Nanobody design against Protease synthase and sporulation protein PAI 2

Target sequence: MFVPASFAETDTAKLHEFMRRYSFAVLTTHGADGLTANHLPLLLDAEAGPRGRLFGHMARANPQWRQAGGEALAVFSGPHTYVSPTWYEEEGTVPTWNYVAVHAYGRFQIVEDDDELLEILRRSVATYESTMPAPWSFDDSAASVRGQLKAIVGFHVEITRLEGKWKLNQNHPERRRRRVAEELESRDDADSVAIAELMRQSLE

Starting nanobody, numbered sequentially like the target: QVQLQESGGGLVQPGGSLRLSCAASGDMSNPDALGWYRQSPGKQRELVATILSWGETNHVYSVKGRFTISRENAKNAWYLQMNSLKPEDTGVYYCHALFLFRPGSWGQGTQVTVSS

Co-folded model of the target and the binder:
């Protein structure tokens, strides 16, 4: 990812928090058939290795798992919004976009053990169901669910590199940044409001 | 069968603190998540905080920085430390244990009232 110094975010804990919040990511892999990209939940085990490890599963019918053994790129996309130079109330400015994103590079590996695959499934479902007002659970025993594991493939991405970009007008004077945050806060758009909040936090 | 019992609720002034406890009895082997929920008057029950089996925690935005979930594995217990309490935190607080391969369990609820 192209990350100018003004926009670089290198705090691993902050990058990990972002990846958990925006966990529905794009997994990009490469192999003999070329590039493949899929949208899937990618969960983080922050304690596995120095940069953490991603885990997830996909349908066995999805051919992406056949590209295992190579490098993967996981793209975690946060809010993004257009910034009009008219909001600066100054001449000699240009339009831009403000946005936040994390890229995780790592080794894409298949999970072959059924107990490990079941654990991936447990952690994935628990992560999302634990936030529900009436959490769901399997009606059956773990043994019954094991019969369903044949339809899915588990995987890890052993993270070797993390890149964070927080593009929030940090290259502009505080006056311009406050003007942009004010304009974004007034918009009826979730991404604009989220960017404005991040801009306010960066000005503190 | 898992049975949960909350304790530590009560009446407190704004800005005060309470510590809720959830004690579990029965088969507490391998919970997938432990949580605290609340139900304010006239509202649906809502998530407050969770702790996943591998230690990851999540707190809803309205309590972030004020409330902290923690667990004590040796006692089959988990806690909600509530600081800087506000009137809008008033409600019945429930603990919950999530098990993905068997029914989850709810506590009976404990009243938290924040008023002068």
């Amino acid at each position: 990812m192209f990350v100018p110094a003004s926009f670089a975010e290198t705090d691993t804990a902050k990058l990990h928090e972002f990846m958990r919040r925006y966990s529905f990511a794009v997994l990009t892999t490469h192999g003999a058939d070329g590039l493949t990209a899929n949208h899937l939940p990618l969960l983080l085990d922050a304690e596995a290795g120095p940069r953490g490890r991603l885990f997830g599963h996909m349908a066995r019918a999805n051919p992406q798992w056949r590209q295992a053994g190579g490098e993967a790129l996981a793209v975690f996309s946060g809010p993004h919004t257009y910034v009009s130079p008219t909001w600066y109330e100054e001449e000699g400015t240009v339009p831009t976009w403000n946005y936040v994103a994390v890229h995780a590079y790592g080794r894409f590996q298949i999970v072959e053990d059924d107990d490990e695959l079941l654990e991936i499934l447990r952690r994935s479902v628990a992560t999302y169901e634990s936030t529900m007002p009436a959490p769901w659970s399997f009606d059956d025993s773990a043994a019954s669910v094991r019969g369903q594991l044949k339809a899915i493939v588990g995987f890890h991405v052993e993270i070797t590199r993390l890149e964070g970009k927080w593009k929030l007008n940090q290259n502009h004077p505080e006056r311009r940044r406050r003007r942009v945050a004010e304009e974004l806060e007034s918009r009826d758009d979730a991404d604009s409001v989220a960017i404005a909040e991040l801009m306010r936090q960066s000005l503190e | 069968q898992v049975q949960l019992q909350e304790s530590g609720g009560g009446l407190v002034q704004p800005g005060g603190s309470l510590r809720l406890s959830c004690a579990a009895s029965g088969d507490m082997s391998n919970p997938d998540a432990l949580g605290w929920y609340r139900q304010s008057p006239g509202k649906q029950r809502e998530l407050v905080a969770t702790i996943l089996s591998w230690g990851e925690t999540n707190h809803v935005y309205s309590v972030k920085g004020r409330f902290t979930i923690s667990r004590e594995n040796a006692k089959n217990a988990w806690y909600l430390q509530m600081n800087s309490l506000k009137p809008e935190d008033t409600g019945v607080y429930y603990c919950h244990a999530l098990f993905l391969f068997r029914p989850g369990s709810w506590g009976q609820g404990t009243q938290v009232t924040v008023s002068s």

All structures and effects described here are computed, and none rests on a binding measurement.

Round 1 applies p.Phe99Lys and p.Pro103Asp to CDR3 of the starting nanobody, the first reference. Phe99 grazes target Ser137, and Pro103 has no lasting contact. A quick computational pass suggests the pair hurts binding badly. No reliable pose emerges, which such sparse contacts do not explain. The reference stays.

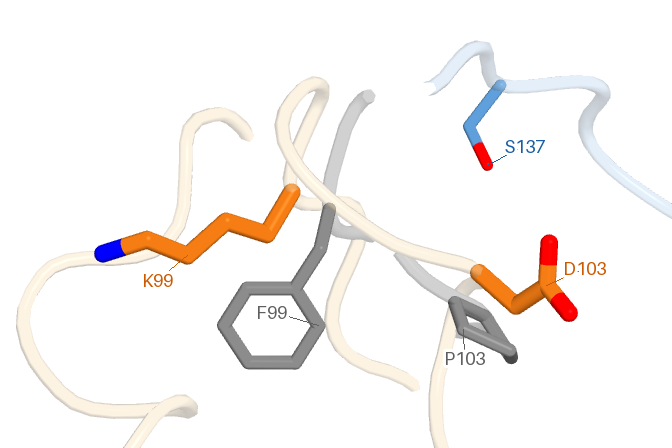
Edits p.Phe99Lys and p.Pro103Asp near target Ser137, with old side chains gray, new ones orange and target residues blue. In every panel, a dashed line is a polar contact in that particular model; the text follows the consensus of the predictions, so the two can differ.

Round 2 tries p.His96Arg and p.Phe101Tyr in CDR3. His96 rests on target Pro135, while Phe101 sits among target Leu118, Arg122, Phe138, Ser141, Ala142 and Val145. With these edits, predicted affinity falls steeply. The complex cannot be placed with confidence, and both are dropped. A hydroxyl may be costly in that largely nonpolar pocket, though Arg96 could also be responsible.

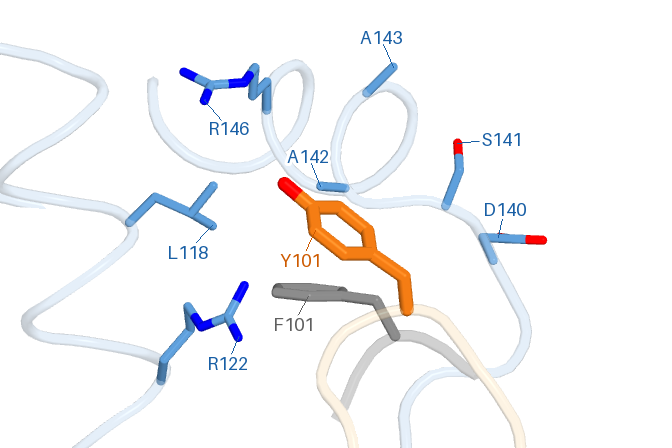
Edit p.Phe101Tyr overlaid on the reference pose, near target Leu118, Arg122 and Ala142.

Round 3 combines p.Asp32Val in CDR1 with p.Leu100Val and p.Arg102Lys in CDR3. Asp32 forms a salt bridge with target Arg122. Leu100 lies against target Arg122, Val125 and Ala126 and pairs backbones with Phe138, while Arg102 brushes target Ser137 and Phe138. I'd call this set a heavy loser for predicted binding. It yields no credible pose and is discarded. Valine cannot keep the salt bridge, a plausible cause.

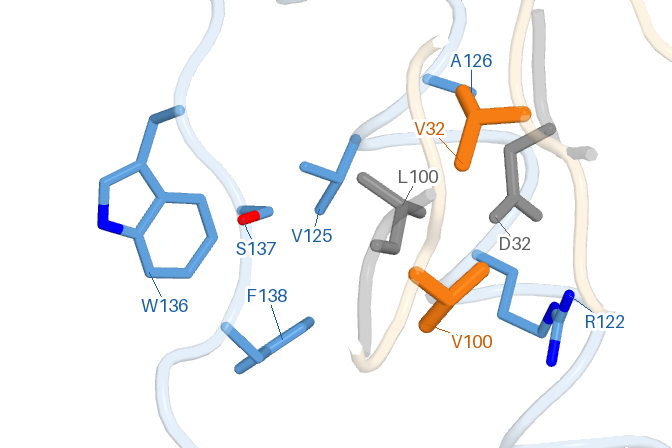
Edits p.Leu100Val and p.Asp32Val overlaid on the reference pose, near target Arg122, Val125 and Phe138.

Round 4 tests p.Trp54Phe in CDR2 with p.Leu100Val and p.Gly104Asn in CDR3. Trp54 leans on target Arg123, Leu100 meets the target's Arg122 to Ala126 helix segment, and Gly104 makes no regular contact. On a quick pass, the trio seems to help modelled binding. Phe54 still meets Arg123, and Val100 keeps its backbone bond while adding packing with target Phe138. Asn104 hydrogen-bonds to the backbone of target Pro135, and binder Asp32 gains packing with Arg122. The new bond may help, though no edit is isolated. All three enter the reference.

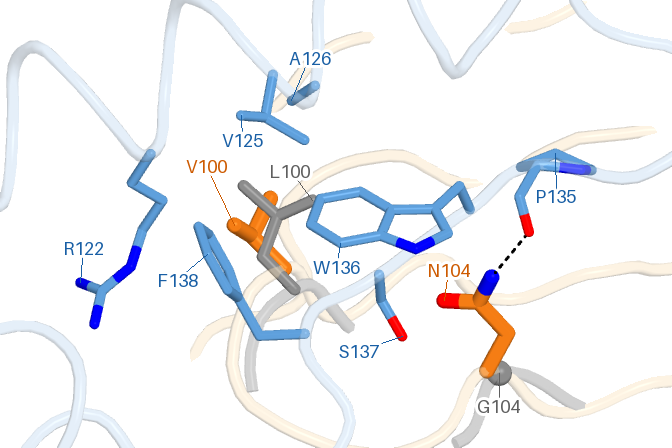
Edits p.Leu100Val and p.Gly104Asn near target Val125, Pro135 and Phe138.

Round 5 makes p.Asp32His, p.Phe99Leu and p.Asn104Ser. Asp32 pairs with target Arg122, Phe99 skims target Ser137, and Asn104 bonds to target Pro135. In this case, affinity is expected to drop sharply. No dependable pose remains, and the reference holds. Histidine lacks the negative charge, and serine may be too short to reach Pro135.

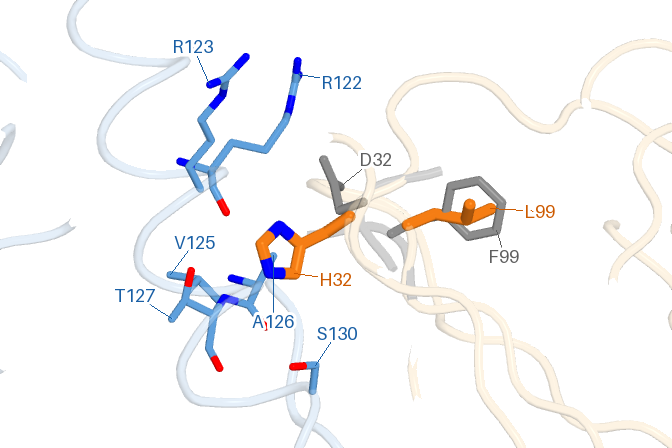
Edits p.Asp32His and p.Phe99Leu overlaid on the reference pose, near target Arg122, Ala126 and Ser130.

Round 6 introduces p.Leu52Tyr in CDR2 with p.Leu98Val and p.Arg102Trp. Leu52 covers target Ala126 and Thr127, Leu98 covers target Ala126 and Ser130, and the Arg102 backbone bonds to target Ser137. I'd call these edits a major predicted loss for binding. The pose becomes uncertain and none is kept. Both leucines meet small helix residues, where a bulkier or differently branched side chain may fit poorly.

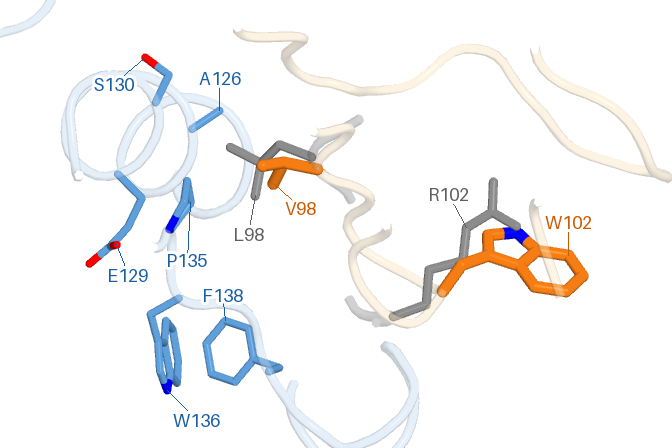
Edits p.Leu98Val and p.Arg102Trp overlaid on the reference pose, near target Ala126, Ser130 and Trp136.

Round 7 brings p.Pro31Ala, p.Thr57Asn and p.Pro103Lys, one in each CDR. Pro31 and Thr57 have no persistent contacts, and Pro103 just reaches target Ser137. A quick pass predicts that the set helps binding. Ala31 stays off the target, Asn57 grazes target Glu47, and Lys103 grazes target Asp139. Binder His59 takes over from Glu56 at target Arg20, with packing and a hydrogen bond replacing the salt bridge. Lysine may suit the acidic neighbor, but these light contacts explain little. The variant becomes the reference.

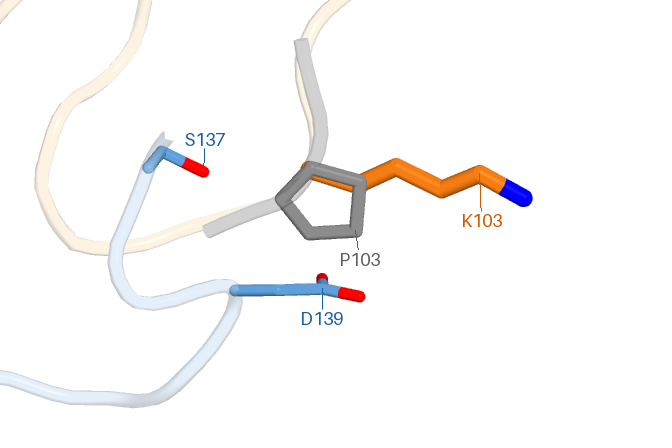
Edit p.Pro103Lys near target Ser137 and Asp139.

Round 8 combines p.Ala33Gly in CDR1 with p.Leu98Asn and p.Phe101Tyr. Ala33 lightly meets target Ser130, Leu98 rests on target Ala126 and Ser130, and Phe101 fills the pocket by target Leu118. With these changes, computed affinity decreases greatly. No convincing pose is found, so the reference stands. Adding polar groups at two nonpolar contacts is a likely cost.

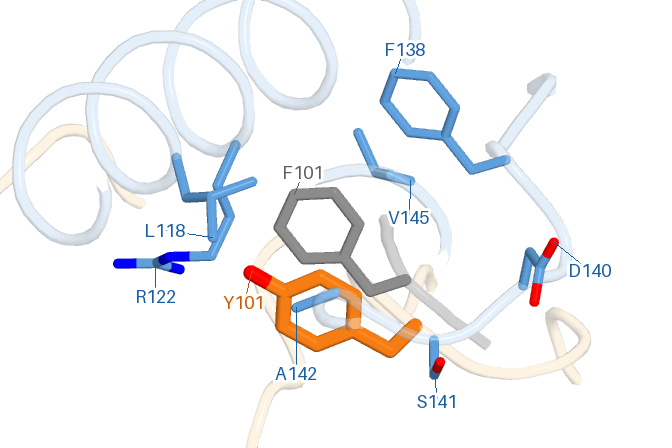
Edit p.Phe101Tyr overlaid on the reference pose, near target Leu118, Phe138 and Val145.

Round 9 tries p.Gly55Ala in CDR2 with p.Val100Ser and p.Arg102Tyr. Gly55 has no stable contact, Val100 sits between the target helix and Phe138, and Arg102 bonds through its backbone to target Ser137. I'd call the trio a big loser for modelled binding. It has no trustworthy pose and is set aside. Serine probably offers too little nonpolar surface where leucine and valine both fit.

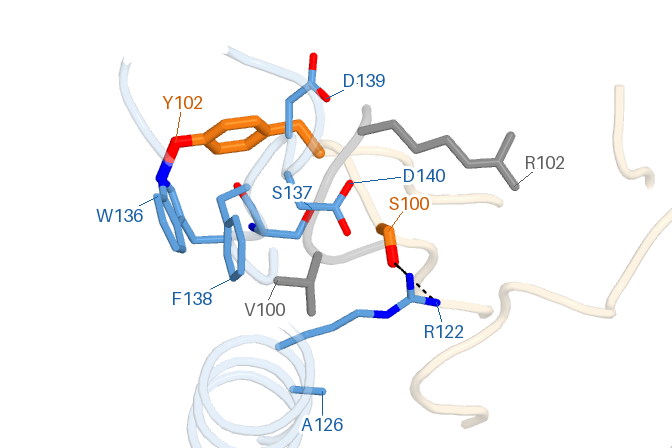
Edits p.Val100Ser and p.Arg102Tyr near target Arg122, Ser137 and Phe138.

Round 10 pairs p.Asp32Val with p.Leu52Tyr. Asp32 touches target Ala126 and bridges to Arg122, while Leu52 lies over target Ala126 and Thr127. A quick pass has the pair seriously hurting predicted binding. The placement is unreliable and the reference is unchanged. Lost charge pairing, crowding at the helix or both could account for it.

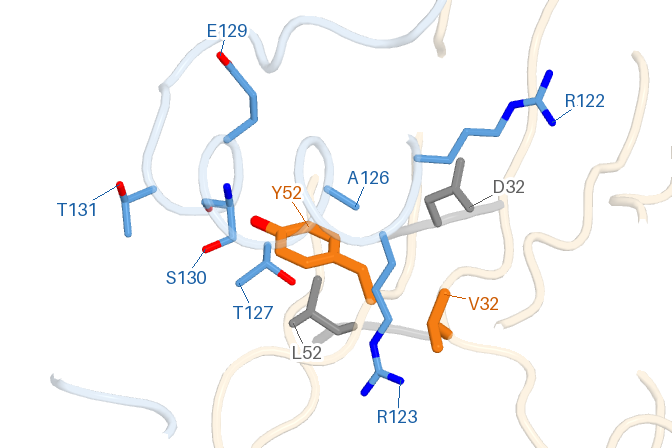
Edits p.Leu52Tyr and p.Asp32Val near target Arg122, Ala126 and Thr127.

Round 11 makes p.Asp32Leu, p.Glu56Arg and p.Val100Leu. Asp32 pairs with target Arg122, Glu56 in CDR2 lies against the like-charged target Glu47, and Val100 contacts the target helix and Phe138. Here affinity is predicted to fall a long way. No pose is well supported, and the edits are dropped. Leu100 fits in the starting design and Arg56 should relieve a repulsion, so I suspect the lost aspartate most.

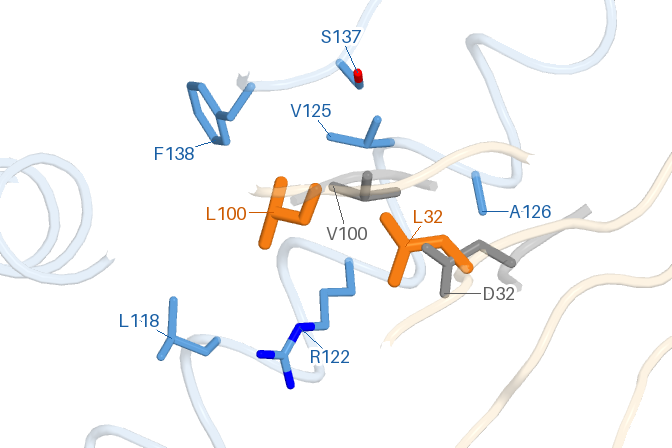
Edits p.Val100Leu and p.Asp32Leu near target Arg122, Val125 and Phe138.

Round 12 tests p.Glu56Tyr and p.Phe101Asn. Glu56 neighbors target Glu47, and Phe101 occupies the pocket lined by target Leu118, Phe138 and Val145. I'd call this pair a severe loss for computed binding. It gives no clear pose and is not retained. A small polar amide would probably leave the pocket underfilled.

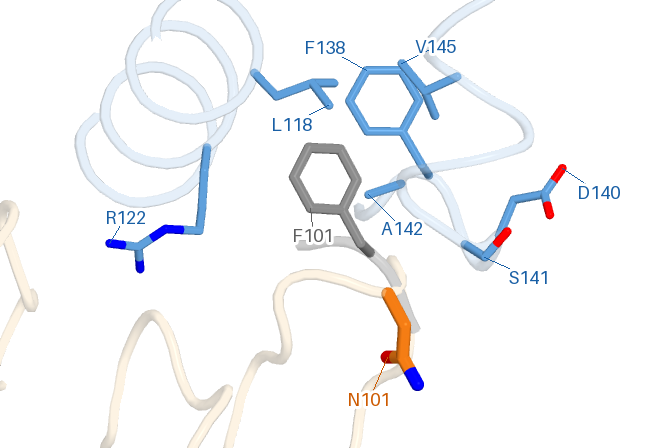
Edit p.Phe101Asn overlaid on the reference pose, near target Leu118, Phe138 and Val145.

Round 13 applies p.Asp32Trp and p.Phe54Thr. Asp32 bridges to target Arg122, and Phe54 rests on target Arg123. On a quick pass, modelled binding seems to suffer greatly. The pose is unresolved and the reference stays. Tryptophan trades charge for bulk, while threonine offers Arg123 neither a ring nor an opposite charge, so either may contribute.

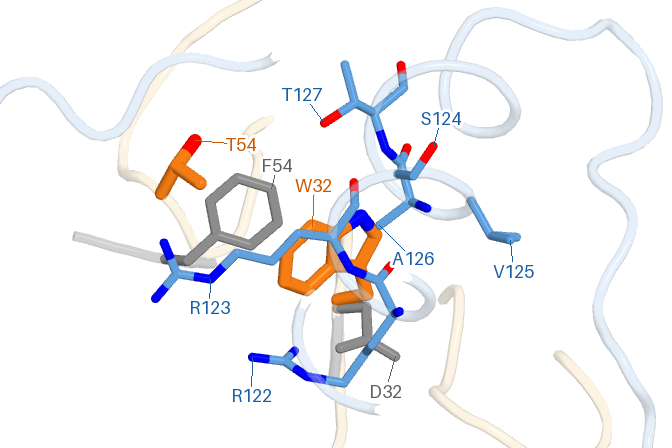
Edits p.Asp32Trp and p.Phe54Thr overlaid on the reference pose, near target Arg122 and Arg123.

Round 14 combines p.Phe54Asp, p.Gly55Asn and p.Lys103Arg. Phe54 lies on target Arg123, Gly55 makes no lasting contact, and Lys103 brushes target Asp139. With these edits, predicted affinity stays about where it is. Asp54 forms a salt bridge with Arg123, Asn55 grazes target Asp45 and Arg123, and Arg103 packs and pairs charges with Asp139. Binder Thr50 gains a bond to the target Ser130 backbone, and Leu98 reaches target Glu129. The new salt bridges may only offset the lost ring and the cost of shedding water. The reference holds.

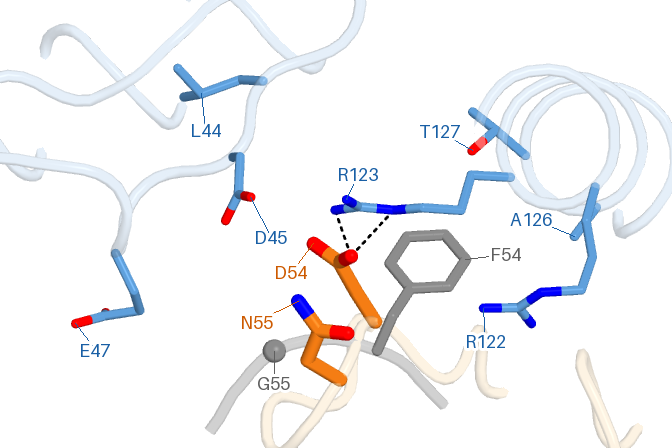
Edits p.Phe54Asp and p.Gly55Asn near target Asp45, Glu47 and Arg123.

Round 15 tries p.Leu98Phe and p.Asn104Gly. Leu98 meets target Ala126 and Ser130, and Asn104 bonds to the target Pro135 backbone. I'd call the pair a loser for predicted binding. Phe98 keeps Ala126, leaves Ser130 and spreads onto target Glu129, Pro135, Trp136 and Ser137, while Gly104 loses its hold. The wider contact apparently does not repay the missing hydrogen bond, or the ring itself fits poorly. Neither edit is kept.

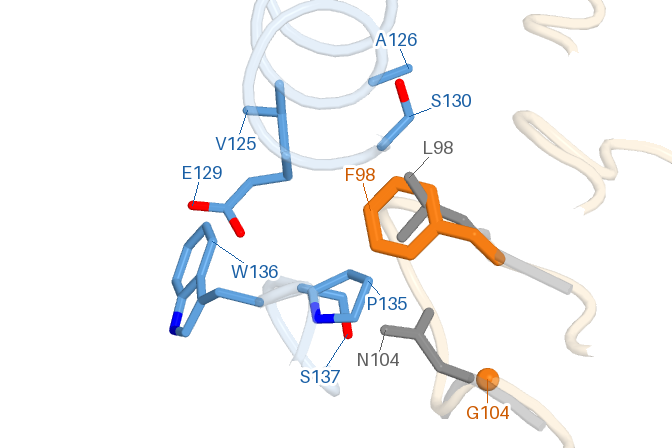
Edits p.Leu98Phe and p.Asn104Gly near target Ala126, Glu129 and Pro135.

Round 16 makes p.Asp32Val, p.Phe54Trp and p.Arg102Lys. Asp32 bridges to target Arg122, Phe54 contacts target Arg123, and the Arg102 backbone bonds to target Ser137. A quick pass predicts a large loss of binding. Val32 still touches target Arg122 and Ala126 but has no salt bridge. Trp54 adds target Phe55, and Lys102 keeps the backbone bond. Binder Val100, Phe101 and Trp106 lose packing with target Ala126, Ser141 and Pro135, respectively. The missing charge pair is the likeliest cause, and the reference stands.

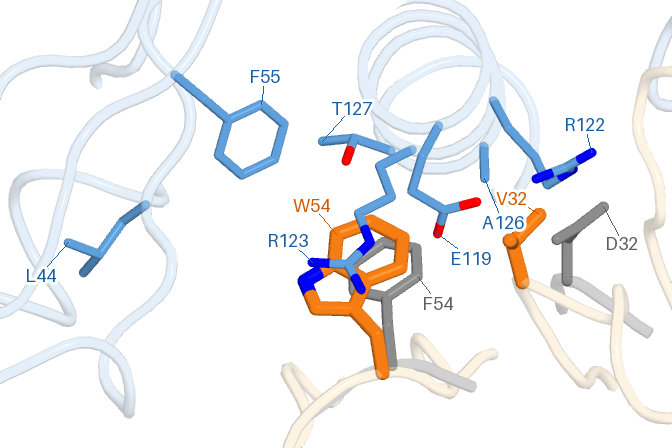
Edits p.Phe54Trp and p.Asp32Val near target Phe55, Arg122 and Arg123.

Round 17 pairs p.Thr50Ser with p.Phe54Trp, both in CDR2. Thr50 sits against target Ser130, and Phe54 against target Arg123. With this pair, affinity is predicted to increase. Ser50 hydrogen-bonds to the Ser130 backbone. Trp54 lies against target Leu43, Leu44, Phe55 and Arg123, and hydrogen-bonds to target Thr127 and the Arg123 backbone. Binder Glu56 gains target Ala46, while Tyr37 and His59 lose their bonds to target Ser130 and Arg20. Tryptophan reaches less of the target in the starting design, so its fit here may depend on Ser50 or earlier edits. Both edits join the reference.

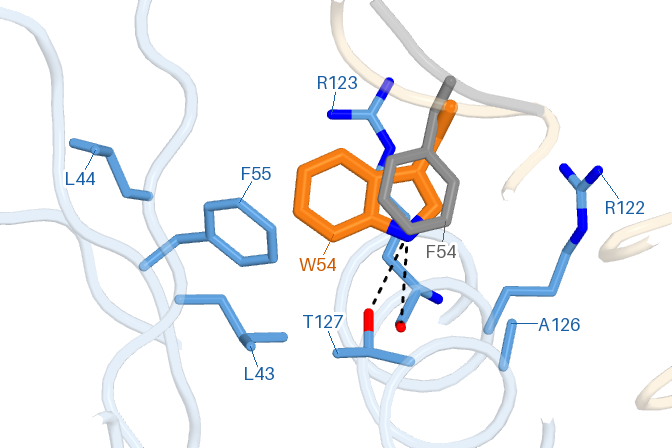
Edit p.Phe54Trp near target Leu43, Leu44, Phe55, Arg123 and Thr127.

Round 18 tests p.Ser50Asp and p.Asn58Ser in CDR2 with p.Phe101Pro. Ser50 bonds to target Ser130, Asn58 has no regular contact, and Phe101 fills its pocket while pairing backbones with target Ser141. I'd call the set a heavy loser for modelled binding. No reliable pose survives, and it is dropped. Proline removes both the aromatic ring and a backbone NH, and Asp50 may bury an unpaired charge.

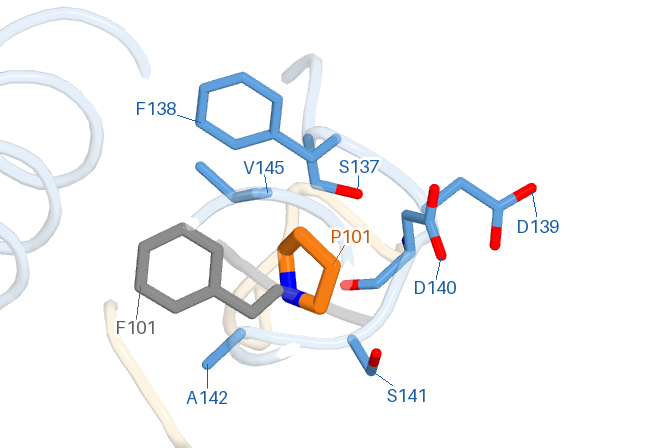
Edit p.Phe101Pro overlaid on the reference pose, near target Phe138, Ser141 and Val145.

The best design overall comes from round 17, with a confidently modelled interface and predicted binding far better than at the start. It carries p.Pro31Ala, p.Thr50Ser, p.Thr57Asn, p.Leu100Val, p.Pro103Lys and p.Gly104Asn, with position 54 back to tryptophan.

Final sequence: QVQLQESGGGLVQPGGSLRLSCAASGDMSNADALGWYRQSPGKQRELVASILSWGENNHVYSVKGRFTISRENAKNAWYLQMNSLKPEDTGVYYCHALFVFRKNSWGQGTQVTVSS

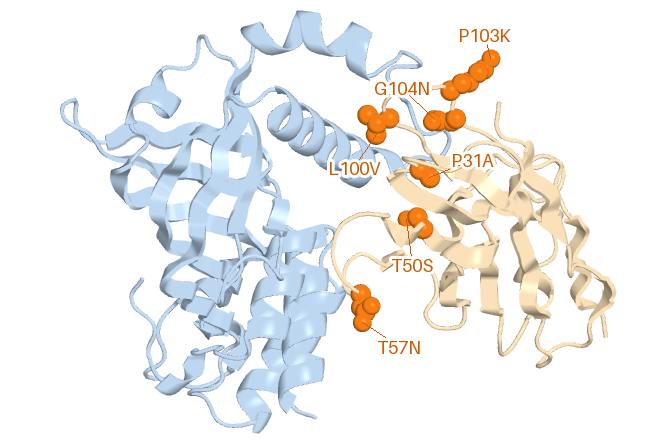
The whole final complex, with the target pale blue, the binder pale orange and side chains that differ from the start as orange spheres.

The predictions favor a binder that grips the target helix from Leu118 to Ser130 and the loop that follows. On the helix, they favor an acid at binder position 32 opposite Arg122, leucines at 52 and 98 over Ala126, an aliphatic side chain at 100, and phenylalanine at 101 in the pocket by Leu118, Phe138 and Val145. In CDR2, the preferred pairing is a small hydroxyl at 50 for target Ser130 and tryptophan at 54 reaching across target Arg123 to Leu43, Leu44 and Phe55.

Along the target loop, the favored design places binder Tyr37, His96 and Trp106 around Pro135, with Asn104 bonding to its backbone. The CDR3 backbone hydrogen-bonds along target Ser137 to Ser141, and a basic side chain at binder 103 sits by target Asp139.

The predictions argue against removing the charge at binder position 32, replacing Phe101, putting polar side chains at 98 or 100, or enlarging Leu52. Extra contacts or salt bridges do not guarantee a predicted gain. Every round changes several residues, so these preferences remain inferences from combinations.